User: An arginine on a helix, with a strand close by, marks the site I'm looking at on a bacterial NYN domain-containing protein. The binder is a nanobody.

Target sequence: MRSSTGGAGVARLPLAHELKIRQERVAVLVDLSNLLSMANEKMKFLSVVGLVNMLVAQGGNARQRVAGLVADGVSPYDRKRELLFESIRRNGLDVVIRPGKIRDGRADCNADLLLAMEAWKIADNILPDTVIIVSGDKDLEPTVKMLQARGIRVEVASSRSFLSRKLAESADVVHILDGYIEQRPLNRRFLGEAWACHPGHHPASSPSRGNS

Starting nanobody: QVQLQESGGGTVQPGGSLKLSCSAAPELSSRLRTYGWFRQAPGQEREFVAGIRLKDGTTYYADSVKGRFTISRDNAMNAVYLQMNSVKAEDTAVYYCAAVSFNLPNFLPEYFDYWGQGTQVTVSS

The two are predicted to dock like this:
């Protein structure tokens, strides 16, 4: 019965409580096409905002999302993608897009460059305690290192099959999304053409973790 | 696919103590970031027992072993231990060491790439 109040009555009560409850400031950066490919591989519907909220809530410590950004390098936008962007923005996440240059399907329009640029801006302007990168792409390993060199803790979130070993080994924490995705509703839109057909991103490029 | 080596298993009386250890070859151990102990009794699913993130030393325990078991590491030997105190009959199981080359926030068996062959712990009078 005497759990919480014993120390607070007389001495130093405001300082002790304030020091205990400082929230970790978290920014979340989402590689949209990479994330959607993870969901498409399992034929699941995935709320991007729902995933972001789940990741911020994990870890047992109080966390405050101080920035949320979704990057996509899509050549050219179709109506479904535009509606997705609108939904993401209505729920308080920024959407940053740079349509891909249409060339051999190998355009440098992939989200890795966008995420690197936005990570620099967040590090300079917001300086969060933690950045969560939602992607498995090995090309984000330098971005992880840049953030860490600035004293920012970096977490990476990906399904196992999309997670490159190089990216995983660089991160301070890795969130494996397979269980979360498996609990999502079936996406009945996967009767053929899938959202996974995104230039520059391919599910089969995740090498080592496919053993499970 | 045995790339970790457990030791220290055996028979122990209820209320007794036992210490398990887990090691990897030096070239592998330099890349490992997270270790976990799992156990499996006959007819049961493999269950999480304890885990440790090597970077910051954060430890995790299943509710069934909190206060009785302690996971720790030896900085010099790159070894991970499970100290089992106040053991109960229900602790009887094969204990497996598992590890992976990245830091994890939770401990499901499918997250781990490297496994030992297991060591039997039997609690009996």

How do the two meet?

Expert: Every structure and outcome here is a model's prediction, not an experimental finding. Numbering runs sequentially along each chain, without an antibody scheme.

That arginine is the target's R160, and the strand runs from V173 to I176, preceded by A168, E169, A171 and D172. The nanobody meets this surface mostly through CDR3, while its R31 in CDR1 and K55 in CDR2 form salt bridges with the target's E169 and D172. Each step is compared with the parent sequence, meaning the best design up to that point.

User: Is predicted binding gained or reduced with F102I?

Expert: Reduced, by a large margin. The binder's F102, in CDR3, rests against the target's A168, V174 and I176. With isoleucine, the model cannot place the nanobody reliably. Both residues are hydrophobic, so this patch probably needs the reach and flat face of the ring.

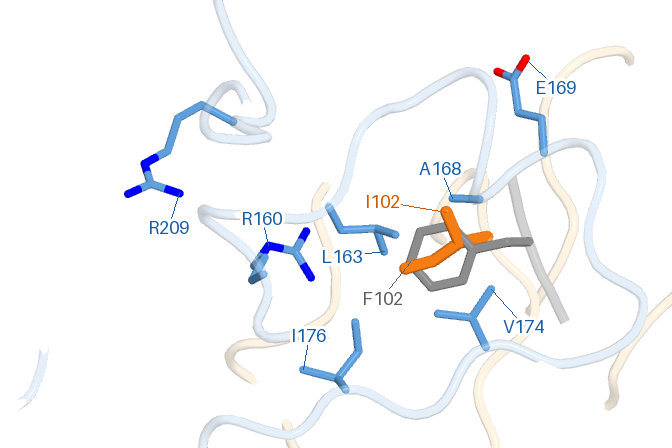
F102I beside the target's R160, A168, V174 and I176, with the old side chain gray, the new one orange and target residues blue. Only one of the repeated predictions is pictured each time, with dashes for its possible hydrogen bonds; the text follows the consensus of the predictions, so the two can differ.

User: Rank D113S against the parent sequence: which is predicted to bind more strongly?

Expert: The parent sequence, by far. D113 in the binder's CDR3 forms a salt bridge with the target's R160, and the serine variant has no dependable pose. Serine is shorter and uncharged, which suggests that pairing with the arginine helps anchor the loop.

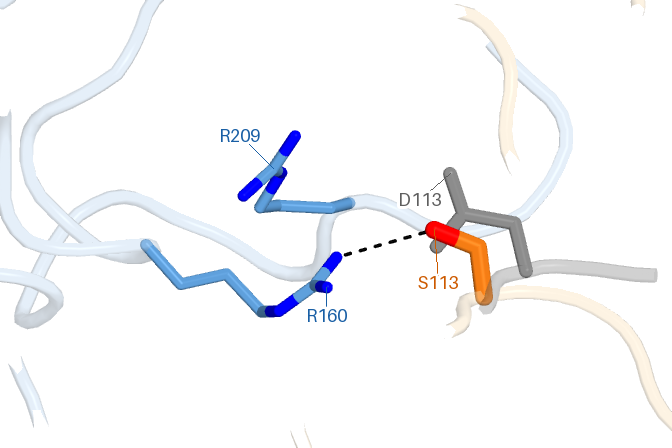
D113S with the target's R160 and R209.

User: Is the F112E variant predicted to be the better binder?

Expert: No, it is predicted to be worse. The binder's F112, also in CDR3, has no lasting contact with the target, yet glutamate leaves the pose uncertain. The contacts don't explain this; a charge may disturb a position that supports the loop's shape.

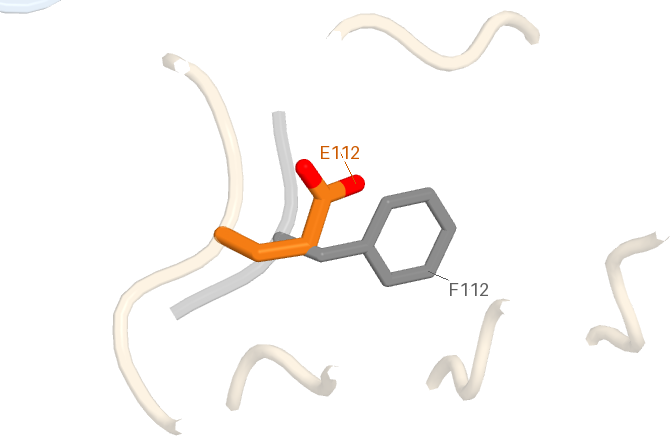
F112E, with no target residue near enough to draw.

User: Were the binder to carry N103R, how would it fare?

Expert: Likely far worse than the parent sequence. The binder's N103 lies against the target's D172, hydrogen-bonds to its backbone, and pairs main chain to main chain with V174. Arginine might seem a good match for an aspartate, but no convincing complex emerges. The position appears to need a compact polar group that fits close to the backbone.

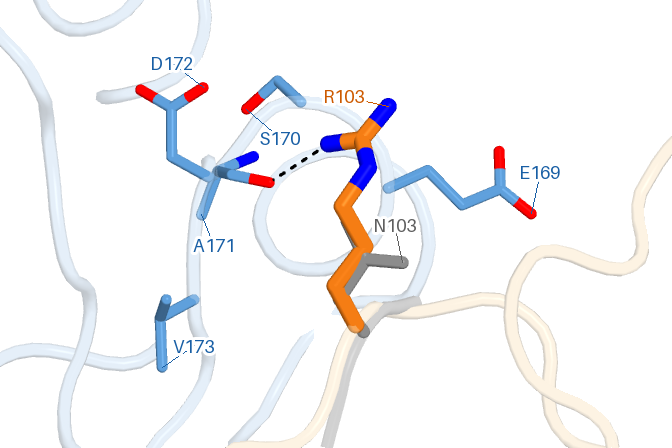
N103R near the target's A171, D172 and V173.

User: Does P105G gain or lose predicted binding?

Expert: It gains a great deal, and this variant becomes the parent sequence. The binder's P105 sits against the target's V173 and H175, whereas glycine makes a backbone hydrogen bond with V174. The pose shifts, and the binder's R53 in CDR2 now meets V173, F102 reaches E169, and N103 bonds to the backbone of A171.

Proline has no amide hydrogen to donate and restricts the chain. Glycine offers both the hydrogen and flexibility, plausibly letting CDR3 settle along the strand.

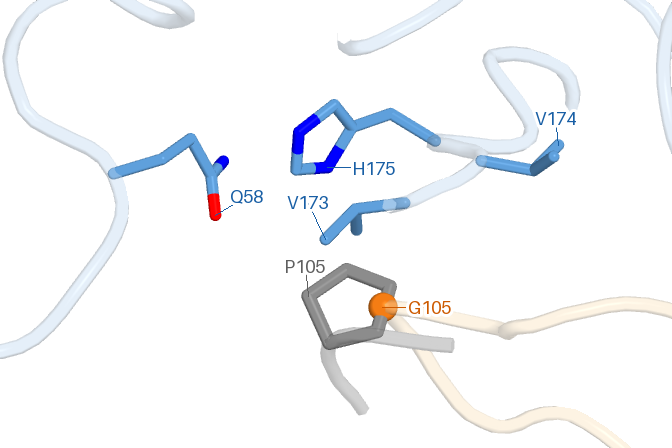
P105G beside the target's V173, V174 and H175.

User: Which ranks higher in predicted binding, L104R or that new parent sequence?

Expert: The parent sequence, by a wide margin. The binder's L104 leans on the target's I176, and with arginine the model finds no trustworthy arrangement. A long, charged side chain probably suits this nonpolar contact poorly, especially with the target's positive R160 nearby.

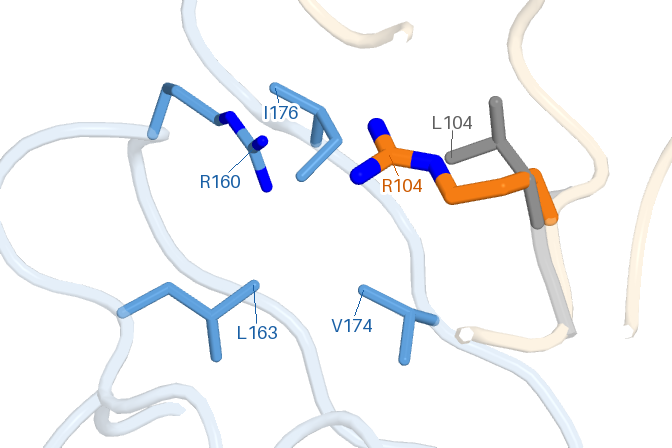
L104R laid onto the parent sequence's pose, near the target's R160, L163, V174 and I176.

User: Is L104I+N106Y predicted to bind better?

Expert: No, far worse. The binder's L104 gives up its contact with the target's I176, and the isoleucine only grazes V173 and V174. The binder's N106 lies against H175 and I176 and hydrogen-bonds to the I176 backbone, while tyrosine holds no consistent contact.

The pose moves, separating the binder's R53 from V173 and its F102 from R160 and E169. Altered branching or the bulky ring could be responsible, but this step cannot tell them apart.

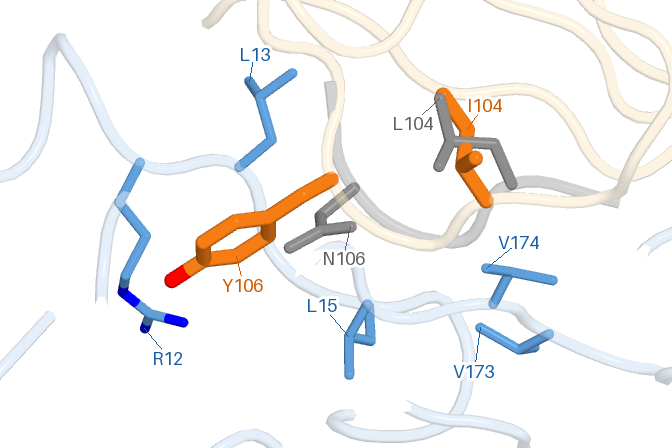
L104I+N106Y, with the old binder laid onto the new pose, near the target's R12, L13, L15, V173 and V174.

User: How would the binder fare with F112L?

Expert: Likely better, so the substitution is carried forward. Neither phenylalanine nor leucine here touches the target consistently. Elsewhere, the binder's Y111 gains contact with the target's D178, and N106 stops resting on I176 while keeping its backbone bond. The effect looks indirect. Taken with F112E, it suggests that the loop prefers a nonpolar residue here and sits better with a smaller one.

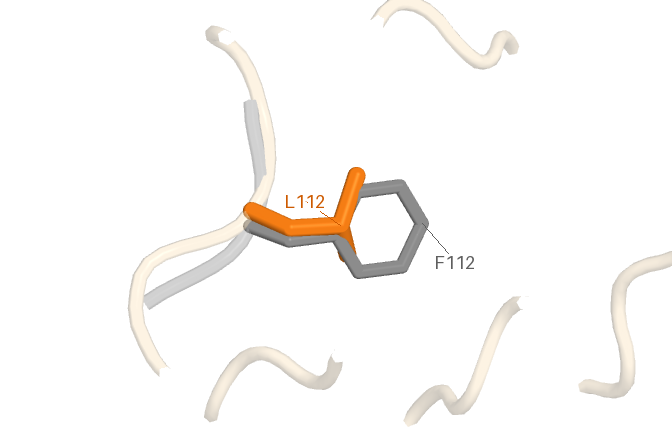
F112L, with no target residue within drawing range.

User: With S101W+L108T, is predicted binding gained or reduced?

Expert: Reduced. The binder's S101 hydrogen-bonds to the target's R165 and E169; tryptophan instead lies against R165, A168 and E169, and neighboring F102 loses touch with E169. The binder's L108 only brushes the target's G179, and threonine makes no regular contact. Trading hydrogen bonds for bulk among charged residues may be the cost, though L108T could contribute too.

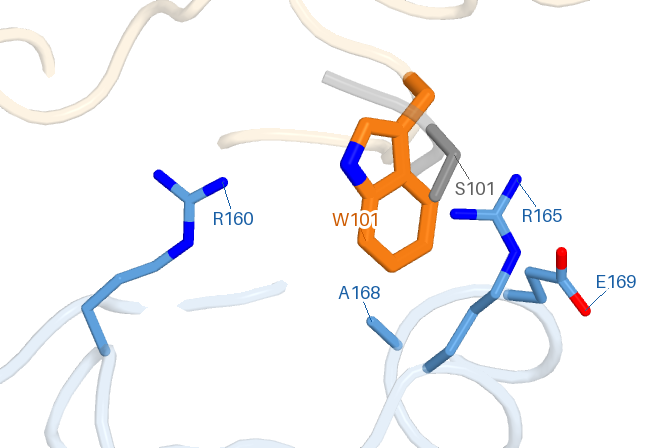
S101W among the target's R160, R165, A168 and E169.

User: Rank L108R+Y111R against the parent sequence.

Expert: The parent sequence is predicted to bind much more strongly. Besides L108's light touch on the target's G179, it has Y111 covering I176 and D178 and hydrogen-bonding to the G179 backbone. The double arginine variant has no reliable pose. Losing tyrosine's ring and hydroxyl is a plausible cause, as is the added positive charge, and neither substitution is isolated.

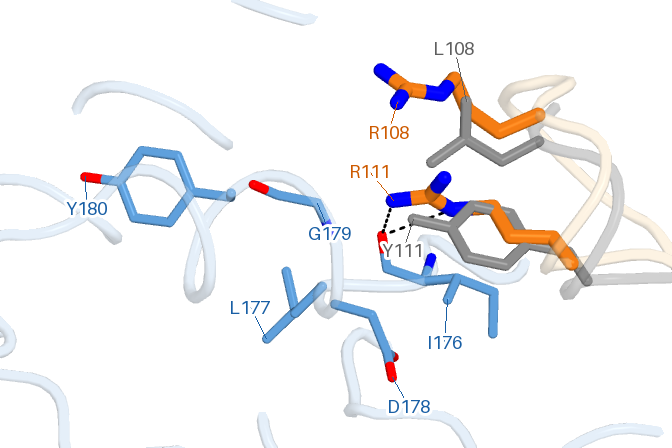
L108R+Y111R near the target's I176, D178, G179 and Y180.

User: Is F102E+N106V predicted to be an improvement?

Expert: No, it is predicted to be far worse. In the parent sequence, the binder's F102 spans the target's R160, A168, E169, V174 and I176, while N106 touches H175 and bonds to the I176 backbone. The model cannot settle on a pose for the variant. Glutamate would bring charge to a largely nonpolar patch beside E169, and valine's side chain cannot hydrogen-bond. Either could be damaging.

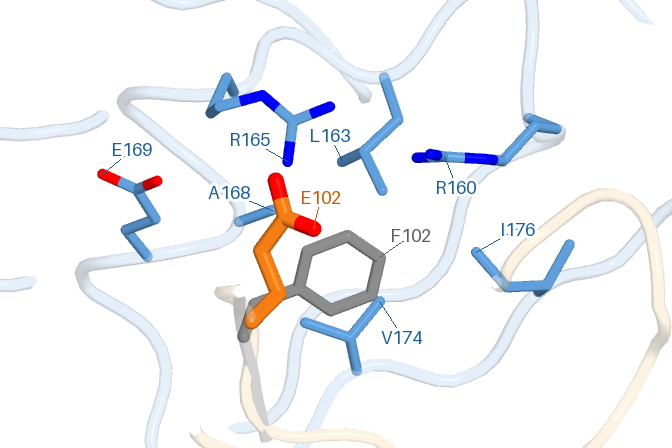
F102E laid onto the parent sequence's pose, near the target's R160, A168, E169, V174 and I176.

User: Were the binder to carry just N106T, how would it do?

Expert: Likely much worse. Threonine only skims the target's I176, losing asparagine's backbone hydrogen bond and its contact with H175. Being polar is apparently not enough: the shorter, branched side chain probably cannot put its hydroxyl where the amide sits.

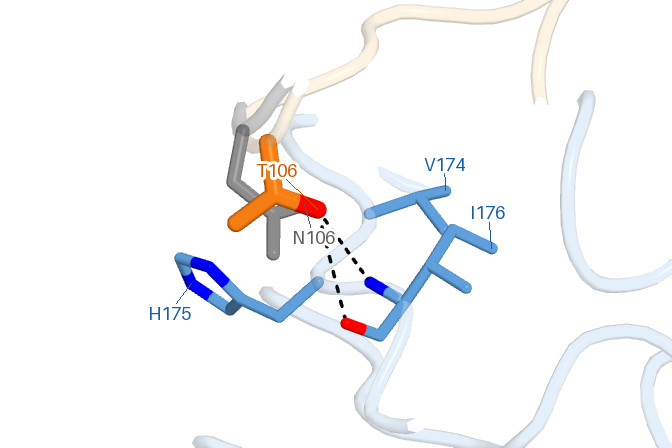
N106T beside the target's V174, H175 and I176.

User: Is predicted binding gained or reduced by G105P?

Expert: Sharply reduced. This restores the starting proline in a binder that now carries L112. Glycine's main chain bonds with the target's V174, and with proline the pose becomes uncertain. That agrees with P105G and supports the idea that the strand needs an unobstructed backbone opposite it.

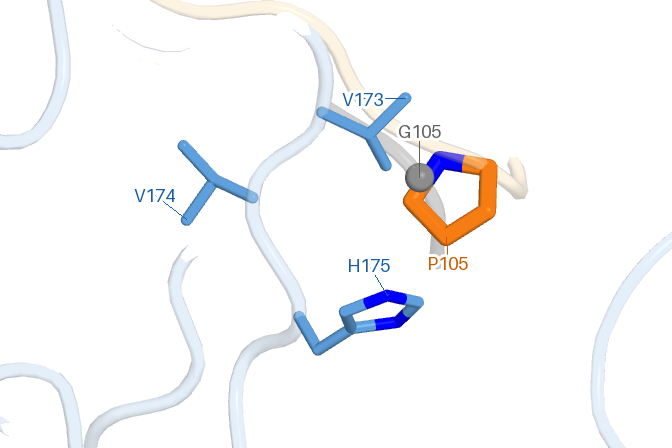
G105P alongside the target's V173, V174 and H175.

User: Which is expected to bind more strongly, N106L or the parent sequence?

Expert: The parent sequence, by a long way. Leucine keeps neither asparagine's contact with the target's H175 nor its bond to the I176 backbone. The binder's F102 also loses E169, and Y111 loses D178. Leucine is similar in size to asparagine but lacks the amide, so together with N106T this points to a need for a precisely placed hydrogen bond.

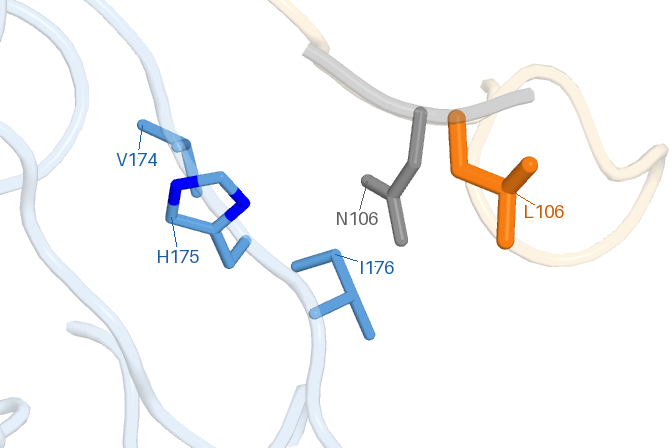
N106L next to the target's V174, H175 and I176.

User: Is S29K+E110S predicted to make a better binder?

Expert: Yes, it is predicted better and becomes the parent sequence. The binder's position 29, in CDR1, has no stable target contact as serine or lysine. Its position 110, in CDR3, only grazes the target's R160 as glutamate or serine. The contacts don't account for the gain. Both substitutions make the binder more positive, which might suit the site's acidic residues, but neither can be credited alone.

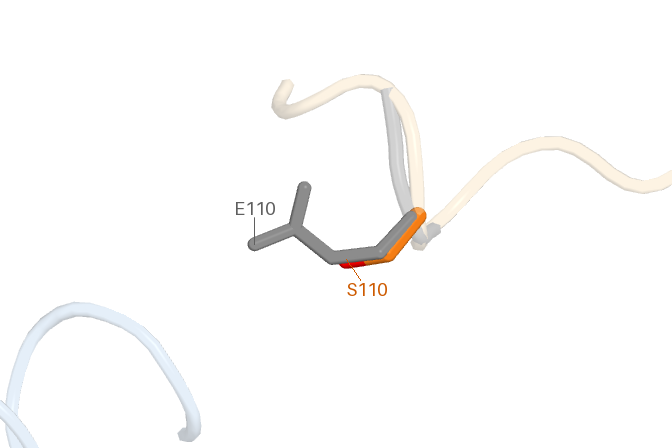
E110S, with no target residue close enough to show.

User: Which design is best overall?

Expert: The one carrying S29K+P105G+E110S+F112L. It is predicted to bind far better than the start, and the model is confident of its interface.

Final nanobody: QVQLQESGGGTVQPGGSLKLSCSAAPELKSRLRTYGWFRQAPGQEREFVAGIRLKDGTTYYADSVKGRFTISRDNAMNAVYLQMNSVKAEDTAVYYCAAVSFNLGNFLPSYLDYWGQGTQVTVSS

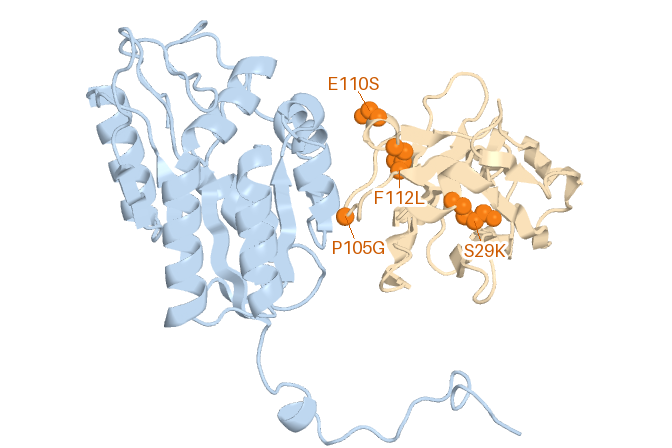
The whole final complex, with the target pale blue, the binder pale orange and side chains that differ from the start as orange spheres.

User: What does this target want from a binder?

Expert: The predictions favor a CDR3 that follows the target's strand closely. The binder's N103 and G105 pair with the V174 backbone, N103 also bonds to the backbones of A171 and D172, and N106 bonds to that of I176. That calls for glycine at 105 with compact amides at 103 and 106.

They also favor an aromatic ring at 102 over the target's A168, V174 and I176, leucine at 104, and aspartate at 113 to pair with R160. Leucine does best of the residues tried at 112, apparently indirectly. S101, bonded to the target's E169, and Y111, against I176, D178 and G179, look worth keeping, although each is changed only as part of a pair.

The predictions argue against proline at 105, arginine at 103 or 104, glutamate at 112, and giving up the ring at 102, the amide at 106 or the acid at 113.